# Substitutions in a nanobody directed at a YtkA-like domain

The target is a bacterial YtkA-like domain-containing protein.

Target sequence: MTGGRQPMTRLTAMVTAFAFVFGAGAAGWAAEKTLATQKTKDVVVTLKSEAGQWKQGKNDFALEFTSAKEKQPVDVGKVTLNTSMTMSGMAPMIAGATLKPDKTPGRYVGTIEFPDTGTRQVTVAWDGPAGKGSTKFSVPVR

Starting nanobody, numbered sequentially along the chain, as is the target: QVQLVESGGGLVQAGGSLRLSCAASGSIFSRNILGWYRQAPGKQRELVAAISTTGITNYADSVKGRFTLSRDNAKNTVYLQMNSLKPEDTAVYYCNVPNNPDYWGQGTQVTVSS

Structure prediction before any mutation:
């Protein structure tokens, strides 16, 4: 006989669903480390990686956007990440990332490939409901 | 620890050719962009050619079309082929890692007589 009009099973299922949502979000990148954080006027941009570094070859990474004021996730719309490495007196070497939105608002996941080591200037740009913006920061490639 | 060893310099007449060699350790060679710098007397050292681990090259405007950089993965060596040499190319030539130049060797002297 199924028990009760307020089934504890349904509340447990809701708690399990919340835990599954957090678990699903954490299972793919629970050990992510921050590689860079850049604050702008309106948003904070955080670059993360499970590997904890960028290296020669293929790199998986995430970008997260939070409001600078409220510290909450912000959907910034379309996002690009491009990198350059300058050498004095020569054209820069450029590599671009592929990016897509993740399930969490303000989170994007991507890949980038580096043929060589060396520090990159990273340019992140966004264009969306909260407006346009860009920021730059440096990331070593080991 | 052996870093980078330059060789192949010498005396050559204007219009002539030389090939420089830069032998690298396997770890430096497989991981880094390699480049050739030169320094003439009384001038700053300048980067003149660079090659990525995948063979993509870049050149300073002053040598473009005359210098060719190549790599031999079996020998962990890059080569700078210098053609149509001019007296202005006279310098000590150095090999290094342009994105993180760390230490300079003795280089190899190139002298172009008119």
């Amino acid at each position: 006989m199924t028990g009760g009009r307020q089934p504890m099973t349904r509340l447990t299922a809701m708690v399990t669903a919340f835990a599954f949502v957090f678990g699903a979000g954490a299972a793919g990148w629970a050990a992510e480390k921050t590689l860079a954080t850049q604050k702008t006027k309106d948003v904070v941009v955080t670059l993360k990686s499970e590997a904890g570094q960028w290296k020669q070859g293929k790199n998986d990474f995430a970008l997260e956007f939070t409001s600078a004021k409220e510290k909450q996730p912000v959907d910034v719309g379309k996002v690009t990440l491009n990198t350059s490495m300058t050498m004095s007196g020569m054209a820069p070497m450029i590599a671009g990332a592929t990016l897509k939105p993740d399930k969490t608002p303000g989170r994007y996941v991507g890949t980038i490939e580096f043929p060589d080591t060396g520090t990159r200037q990273v340019t992140v740009a966004w264009d969306g409901p909260a407006g346009k913006g860009s920021t730059k920061f440096s990331v070593p490639v080991r | 620890q052996v870093q980078l060893v330059e060789s192949g310099g010498g005396l050559v007449q204007a219009g002539g050719s030389l090939r420089l060699s830069c032998a690298a350790s396997g770890s430096i060679f497989s991981r880094n962009i390699l480049g050739w710098y030169r320094q003439a007397p009384g001038k700053q050292r300048e980067l003149v050619a660079a090659i990525s681990t995948t063979g993509i090259t870049n050149y300073a405007d002053s040598v473009k079309g005359r210098f060719t950089l190549s790599r031999d993965n079996a020998k962990n060596t890059v080569y700078l082929q210098m053609n149509s040499l001019k007296p202005e190319d006279t310098a000590v030539y150095y090999c290094n890692v342009p994105n993180n130049p760390d230490y300079w060797g003795q280089g190899t002297q190139v002298t172009v007589s008119s």

All structures and binding outcomes here are predictions drawn from a modeled interface, not measurements.

## Trial 1

The starting design is the first reference, and it receives p.Arg31Leu + p.Ser52Arg + p.Ile56Val. In CDR1, Arg31 packs against target Thr117, hydrogen-bonds to it through the main chain, and also bonds to the backbone of target Arg142. In CDR2, Ser52 grazes target Met93 and Asp116, and Ile56 grazes Met93.

This binder should bind far less avidly than the reference. No reliable pose emerges. Losing arginine's polar reach or crowding position 52 could each be responsible.

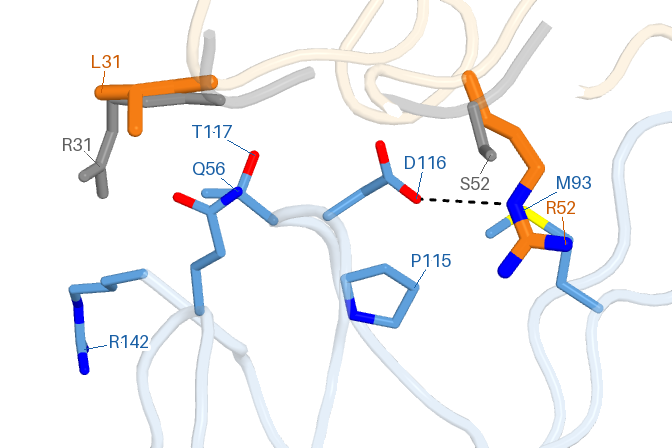
Substitutions p.Arg31Leu + p.Ser52Arg near target Met93, Asp116, Thr117 and Arg142, with old side chains gray, new ones orange and target residues blue. In every panel, a dashed line is a polar contact in that particular model; a bond that most other predictions lack is treated as absent in the text.

## Trial 2

The substitutions are p.Ser30Arg + p.Arg31Ile + p.Ser52Thr. Ser30, in CDR1, makes a main-chain hydrogen bond to target Gln56, while Arg31 holds target Thr117 and Ser52 lies at the edge of contact.

In a word, the prediction is worse, and by a wide margin. The model cannot place the binder with confidence. Removal of Arg31 is again a suspect, though it is not isolated.

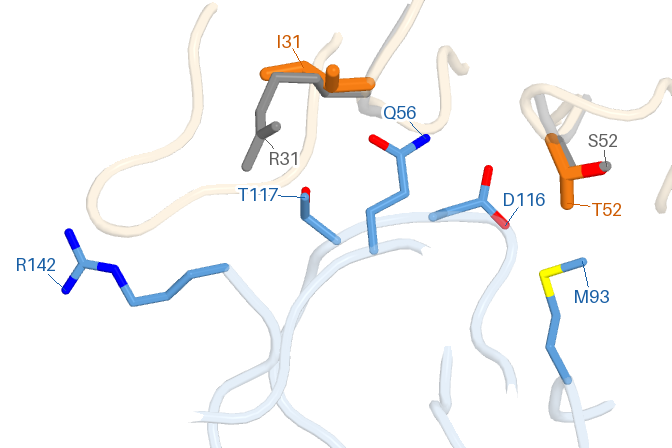
Substitutions p.Arg31Ile + p.Ser52Thr, overlaid on the reference pose near target Gln56, Met93 and Thr117.

## Trial 3

In p.Tyr59Phe + p.Asn99Ser, the CDR2 tyrosine only brushes target Met90. Asn99, in CDR3, packs against target Met85 and bonds to the backbone of target Thr117.

Introduce the pair and the result is a steep decline in predicted binding, with no dependable pose. Serine may be too short to span both partners, although the lost tyrosine hydroxyl could also matter.

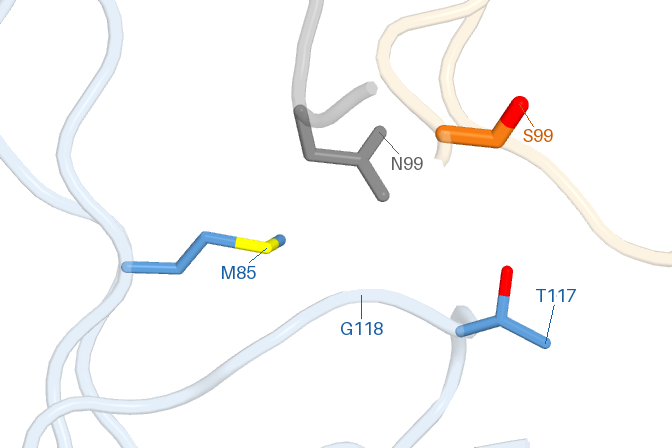
Substitution p.Asn99Ser, overlaid on the reference pose near target Met85, Thr117 and Gly118.

## Trial 4

The combination p.Arg31Asn + p.Ser52Trp + p.Asn99Leu replaces two residues that hydrogen-bond to target Thr117, along with the serine beside target Met93.

The variant is expected to bind much less avidly than the reference. Its placement is uncertain. Leucine has no side-chain hydrogen-bonding group, asparagine is shorter than arginine, and tryptophan may not fit.

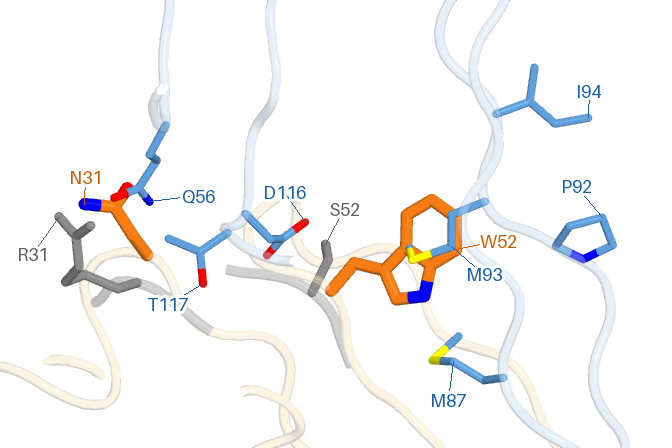
Substitutions p.Arg31Asn + p.Ser52Trp, overlaid on the reference pose near target Met93, Asp116 and Thr117.

## Trial 5

Next comes p.Asn58Phe + p.Pro98Leu. Asn58, in CDR2, rests on target Met90 and bonds to the backbone of target Ala91. Pro98, in CDR3, rests on target Met87.

The computed verdict is far worse, and no convincing complex forms. Phenylalanine cannot replace the amide's hydrogen bond, and removing proline may loosen CDR3.

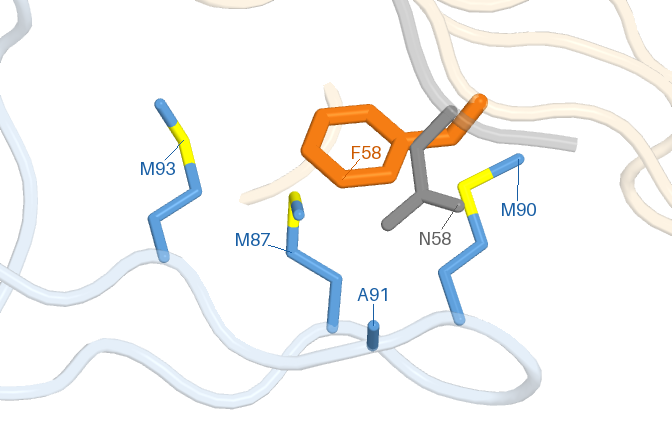
Substitution p.Asn58Phe near target Met87, Met90, Ala91 and Met93.

## Trial 6

The single substitution p.Ser52Asn alters a residue that just reaches target Met93 and Asp116.

It brings an improvement in predicted binding, and the variant becomes the reference. Asn52 packs against Met93, and framework Leu47 gains contact with target Met87, although binder Thr53 loses hydrogen bonding to Asp116. A modestly larger side chain probably fills spare room beside the methionine.

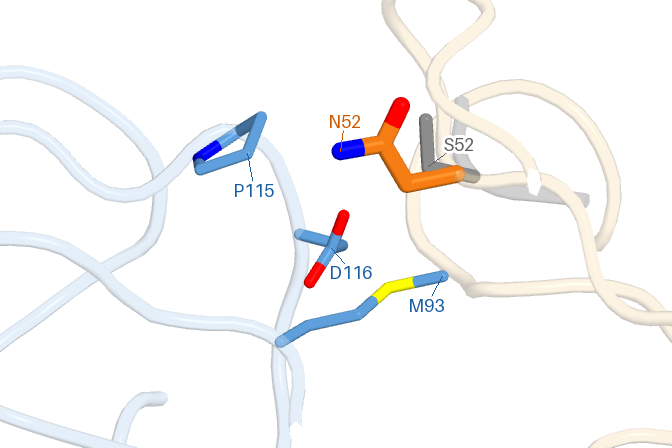
Substitution p.Ser52Asn near target Met93, Pro115 and Asp116.

## Trial 7

With p.Ile56Leu + p.Pro98Arg, the residues replaced are an isoleucine skimming target Met93 and the proline on target Met87.

This binder should bind far less avidly than the reference. Leu56 remains marginal. Arg98 packs against target Met85 and Met87, and binder Thr53 regains its bond to target Asp116, but binder Asn99 loses Met85. The contacts alone do not explain so large a drop; proline's rigidity may be missed.

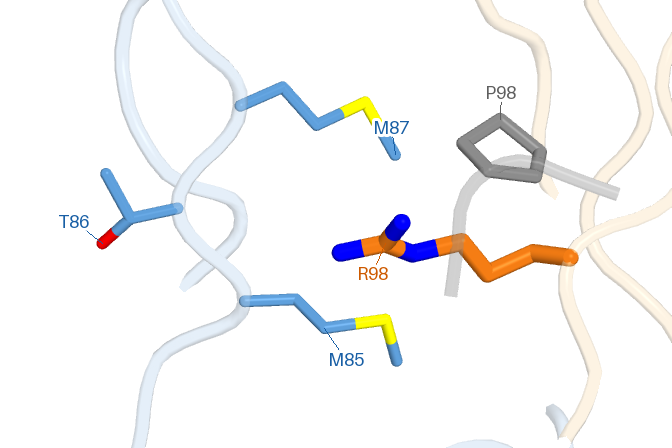
Substitution p.Pro98Arg near target Met85, Thr86 and Met87, with the earlier binder overlaid on the new pose.

## Trial 8

The substitutions are p.Arg31Thr + p.Ile33Asp + p.Asn99Asp. In this reference Arg31 bonds to target Gln56 and Thr117, and Asn99 touches target Met85. Ile33, in CDR1, nestles among target Met85, Met87, Met93 and Asp116.

Summed up, the prediction is much worse, without a trustworthy pose. A carboxylate at 33 would face nonpolar methionines and a like charge, a plausible penalty among the three changes.

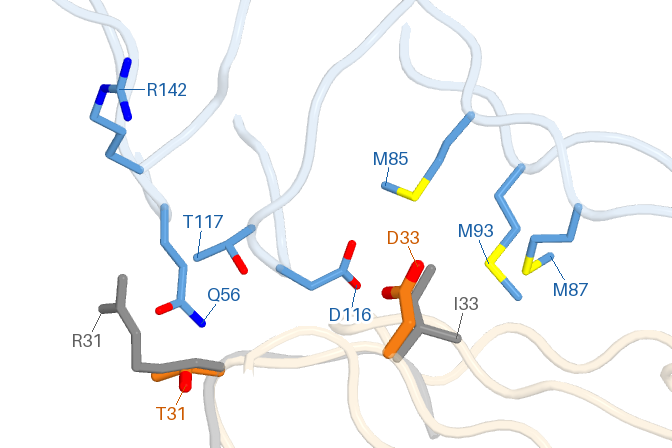
Substitutions p.Ile33Asp + p.Arg31Thr, overlaid on the reference pose near target Met85, Met87, Met93, Asp116 and Thr117.

## Trial 9

This trial combines p.Arg31Ile + p.Thr53Tyr + p.Tyr59Lys. Arg31 engages target Gln56 and Thr117, and Tyr59 grazes target Met90. Thr53, in CDR2, packs against target Pro115 and bonds to its backbone.

Make these changes and predicted binding falls sharply. The pose shifts, none of the new residues keeps a stable contact, and binder Ser30, Asn32 and Asn52 lose their hold on target Gln56, Thr117 and Met93, respectively. Removing two polar anchors together may unseat the binder.

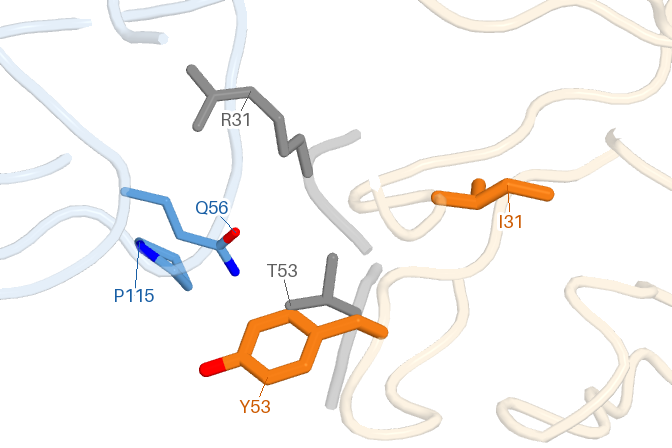
Substitutions p.Arg31Ile + p.Thr53Tyr near target Gln56 and Pro115, with the earlier binder overlaid on the new pose.

## Trial 10

The set p.Ser30Arg + p.Asn58Arg + p.Asn99Gln changes one residue in each CDR. Ser30 bonds to target Gln56, Asn58 bonds to the backbone of target Ala91, and Asn99 touches target Met85.

The variant is expected to bind more avidly than the reference, and replaces it. Arg30 keeps the main-chain bond. Arg58 lies along target Met87, Met90, Ala91 and Met93 and bonds to the backbones of Ala91 and Pro92. Gln99 packs against target Met85 and Gly118 and bonds to the backbone of Thr119. Longer side chains with polar tips seem to combine packing with hydrogen bonding, though no single substitution can be credited.

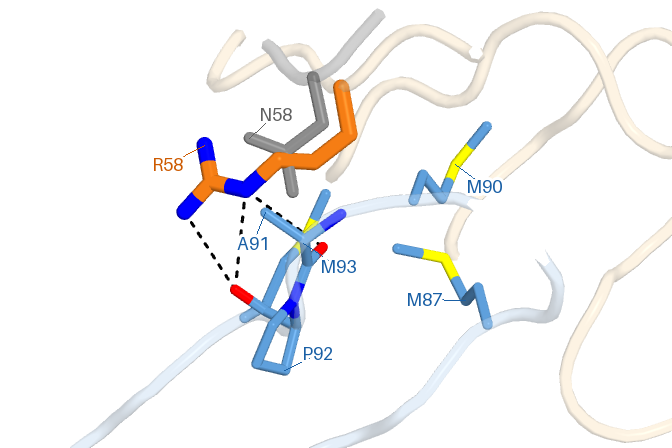
Substitution p.Asn58Arg near target Met87, Met90, Ala91, Pro92 and Met93.

## Trial 11

On its own, p.Arg31Gln replaces the arginine that packs against target Thr117 and bonds to it through the main chain.

In a word, the prediction is worse. Gln31 retains the hydrogen bonds but not the packing. Arginine's side chain therefore appears to contribute in its own right, consistent with the earlier losses involving this position.

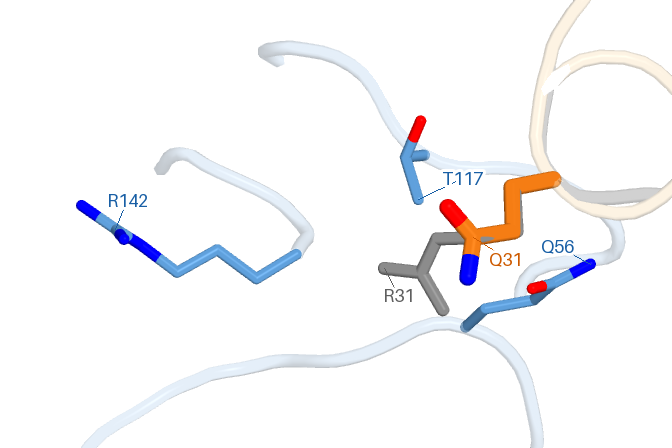
Substitution p.Arg31Gln near target Gln56, Thr117 and Arg142.

## Trial 12

In p.Arg31Asn + p.Ala50Val + p.Thr53Leu, Arg31 is the partner of target Thr117, and Ala50, in CDR2, lies against target Met87. Thr53 bonds to the backbone of target Pro115 and touches Asp116.

The three produce a large decline in predicted binding, and no pose is well supported. Besides the loss of arginine, valine may crowd Met87, and leucine lacks threonine's hydroxyl.

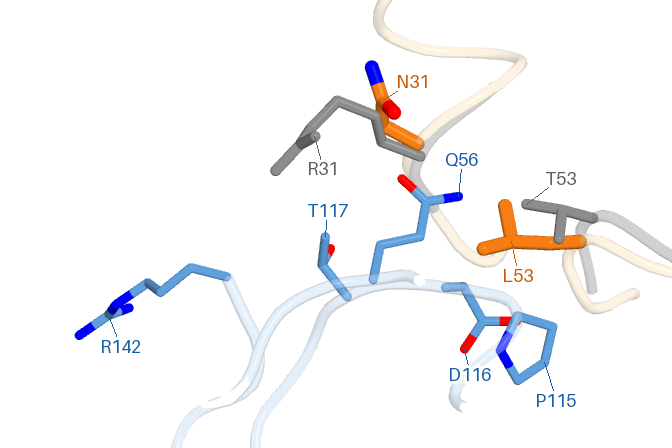
Substitutions p.Arg31Asn + p.Thr53Leu, overlaid on the reference pose near target Pro115, Asp116 and Thr117.

## Trial 13

The pair p.Arg30Phe + p.Asn52Ala replaces a main-chain partner of target Gln56 and the asparagine packed against target Met93.

This binder should bind less avidly than the reference. Phe30 preserves the bond, but Ala52 scarcely reaches Met93. Binder Thr53 gains bonds to target Asp116, and Thr54 gains packing against target Pro115, evidently without compensating. Shrinking residue 52 is the likelier cause, given trial 6.

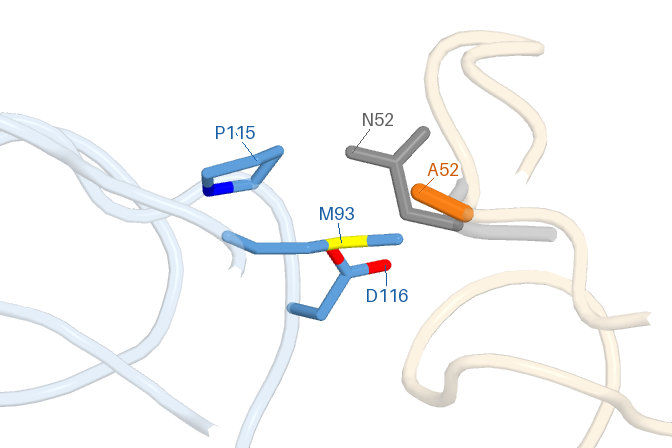
Substitution p.Asn52Ala near target Met93, Pro115 and Asp116.

## Trial 14

The substitutions are p.Arg58Trp + p.Gln99Tyr. Arg58 covers the target's Met87–Met93 stretch, Gln99 covers target Met85 and Gly118, and both bond to the target backbone.

The computed verdict is far worse. The rings pack against the same residues, but the backbone bonds vanish, and binder Asn52 trades target Met93 for Asp116. Nonpolar contact apparently cannot stand in for those bonds.

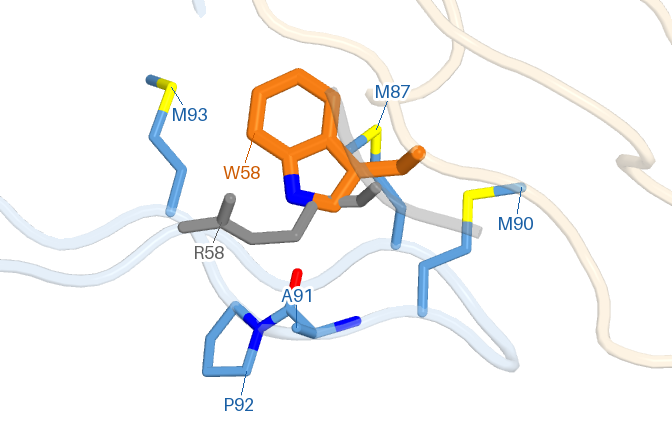
Substitution p.Arg58Trp near target Met87, Met90, Ala91, Pro92 and Met93.

## Trial 15

Next is p.Ile33Ala + p.Tyr59Phe + p.Gln99Arg. Ile33 sits among three target methionines, Tyr59 brushes target Gly89 and Met90, and Gln99 links target Met85, Gly118 and Thr119.

Introduce these and predicted binding declines severely, leaving the pose unresolved. Alanine probably leaves a cavity at 33, although the other two substitutions may share the blame.

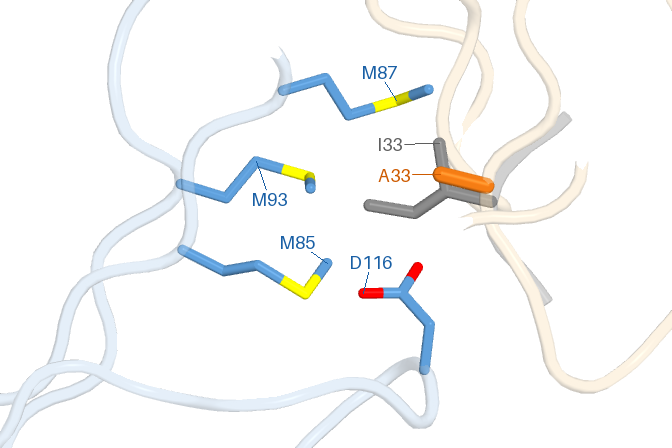
Substitution p.Ile33Ala near target Met85, Met87, Met93 and Asp116.

## Trial 16

The pair p.Thr54Ile + p.Asn100His alters two peripheral residues. Thr54, in CDR2, grazes target Pro115, and Asn100, in CDR3, has no persistent target contact.

The variant is expected to bind more avidly than the reference, and is carried forward. Ile54 packs against Pro115 and binder Ile56 settles onto target Met93, while binder Thr53 loses packing against target Asp116. His100 makes no lasting contact. Isoleucine against the nonpolar proline ring is the natural explanation, but an indirect effect of histidine remains possible.

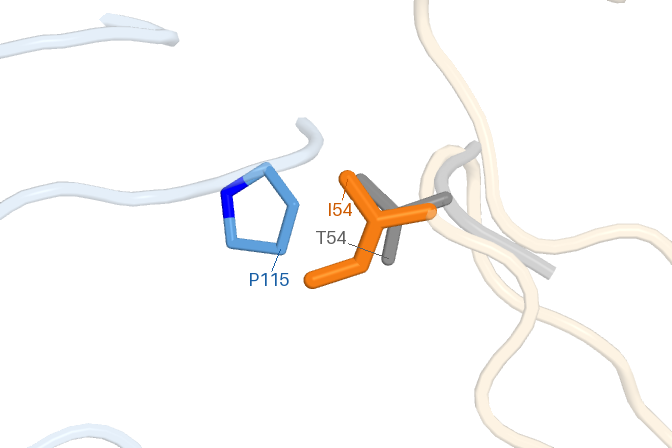
Substitution p.Thr54Ile near target Pro115.

## Trial 17

The lone substitution p.Arg58Tyr replaces the arginine that spans target Met87, Met90 and Met93 and bonds to the backbones of Ala91 and Pro92.

Summed up, the prediction is much worse. Tyr58 still touches all three methionines but forms neither bond. Binder Ile56 loses Met93, and Thr53 exchanges packing on target Pro115 for Asp116. This isolates the value of Arg58, whose flexible chain and hydrogen-bond donors likely offer what none of the three aromatics tried here can.

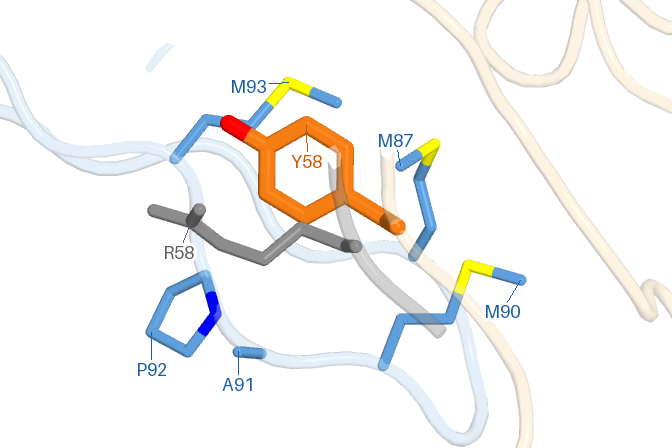
Substitution p.Arg58Tyr near target Met87, Met90, Ala91, Pro92 and Met93.

## Trial 18

In p.Arg30Lys, the residue replaced contacts target Gln56 through its main chain.

The exchange yields essentially no shift in predicted binding, and the reference keeps Arg30. Lys30 makes the same bond, as serine and phenylalanine did, suggesting that this contact depends little on the side chain.

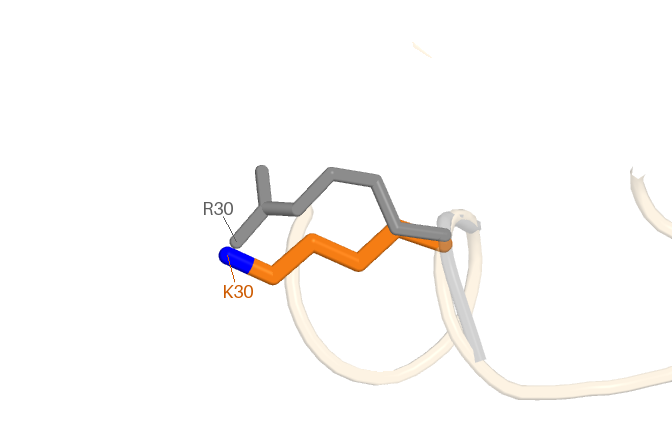
Substitution p.Arg30Lys, with no target residue near enough to be drawn.

## What the target wants from a binder

The best design is the reference from trial 16, carrying p.Ser30Arg + p.Ser52Asn + p.Thr54Ile + p.Asn58Arg + p.Asn99Gln + p.Asn100His. It has a confidently modeled interface and is predicted to bind far better than the starting nanobody.

Final sequence: QVQLVESGGGLVQAGGSLRLSCAASGSIFRRNILGWYRQAPGKQRELVAAINTIGITRYADSVKGRFTLSRDNAKNTVYLQMNSLKPEDTAVYYCNVPQHPDYWGQGTQVTVSS

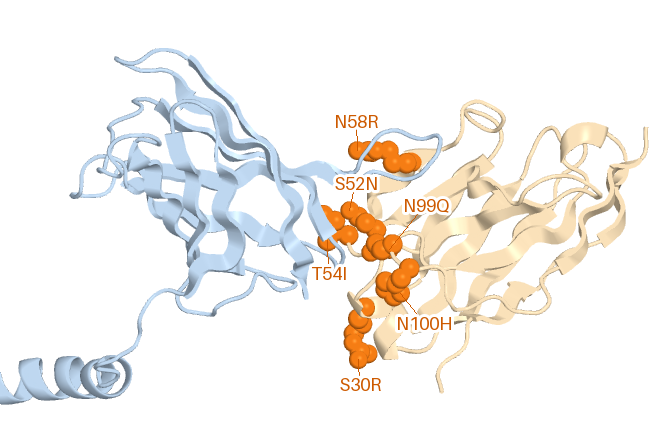
The final complex, with the target pale blue, the binder pale orange and side chains that differ from the start as orange spheres.

The predictions favor a binder that covers the target's methionines while hydrogen-bonding to the nearby backbone. Binder Ile33, Leu47, Ala50 and Pro98 supply nonpolar surface around target Met87, and Asn52 improves the modeled fit beside target Met93. Arg58 does both jobs, packing across the methionines and bonding to target Ala91 and Pro92.

Along the target's Pro115–Gly118 loop, the models favor the long side chain of binder Arg31 against Thr117, with Asn32 bonding to the same residue. They place a small polar Thr53 and a nonpolar Ile54 at target Pro115. Binder Gln99 bridges target Met85 and Gly118 and, in the final model, bonds to the backbone of Thr117. Position 30 accepts either arginine or lysine.

The predictions argue most directly against shortening Arg31 or putting an aromatic ring at 58. On weaker evidence, drawn from combined substitutions, they also disfavor charge or a cavity at 33, very small or very bulky residues at 52, large residues at 53, and replacement of Pro98.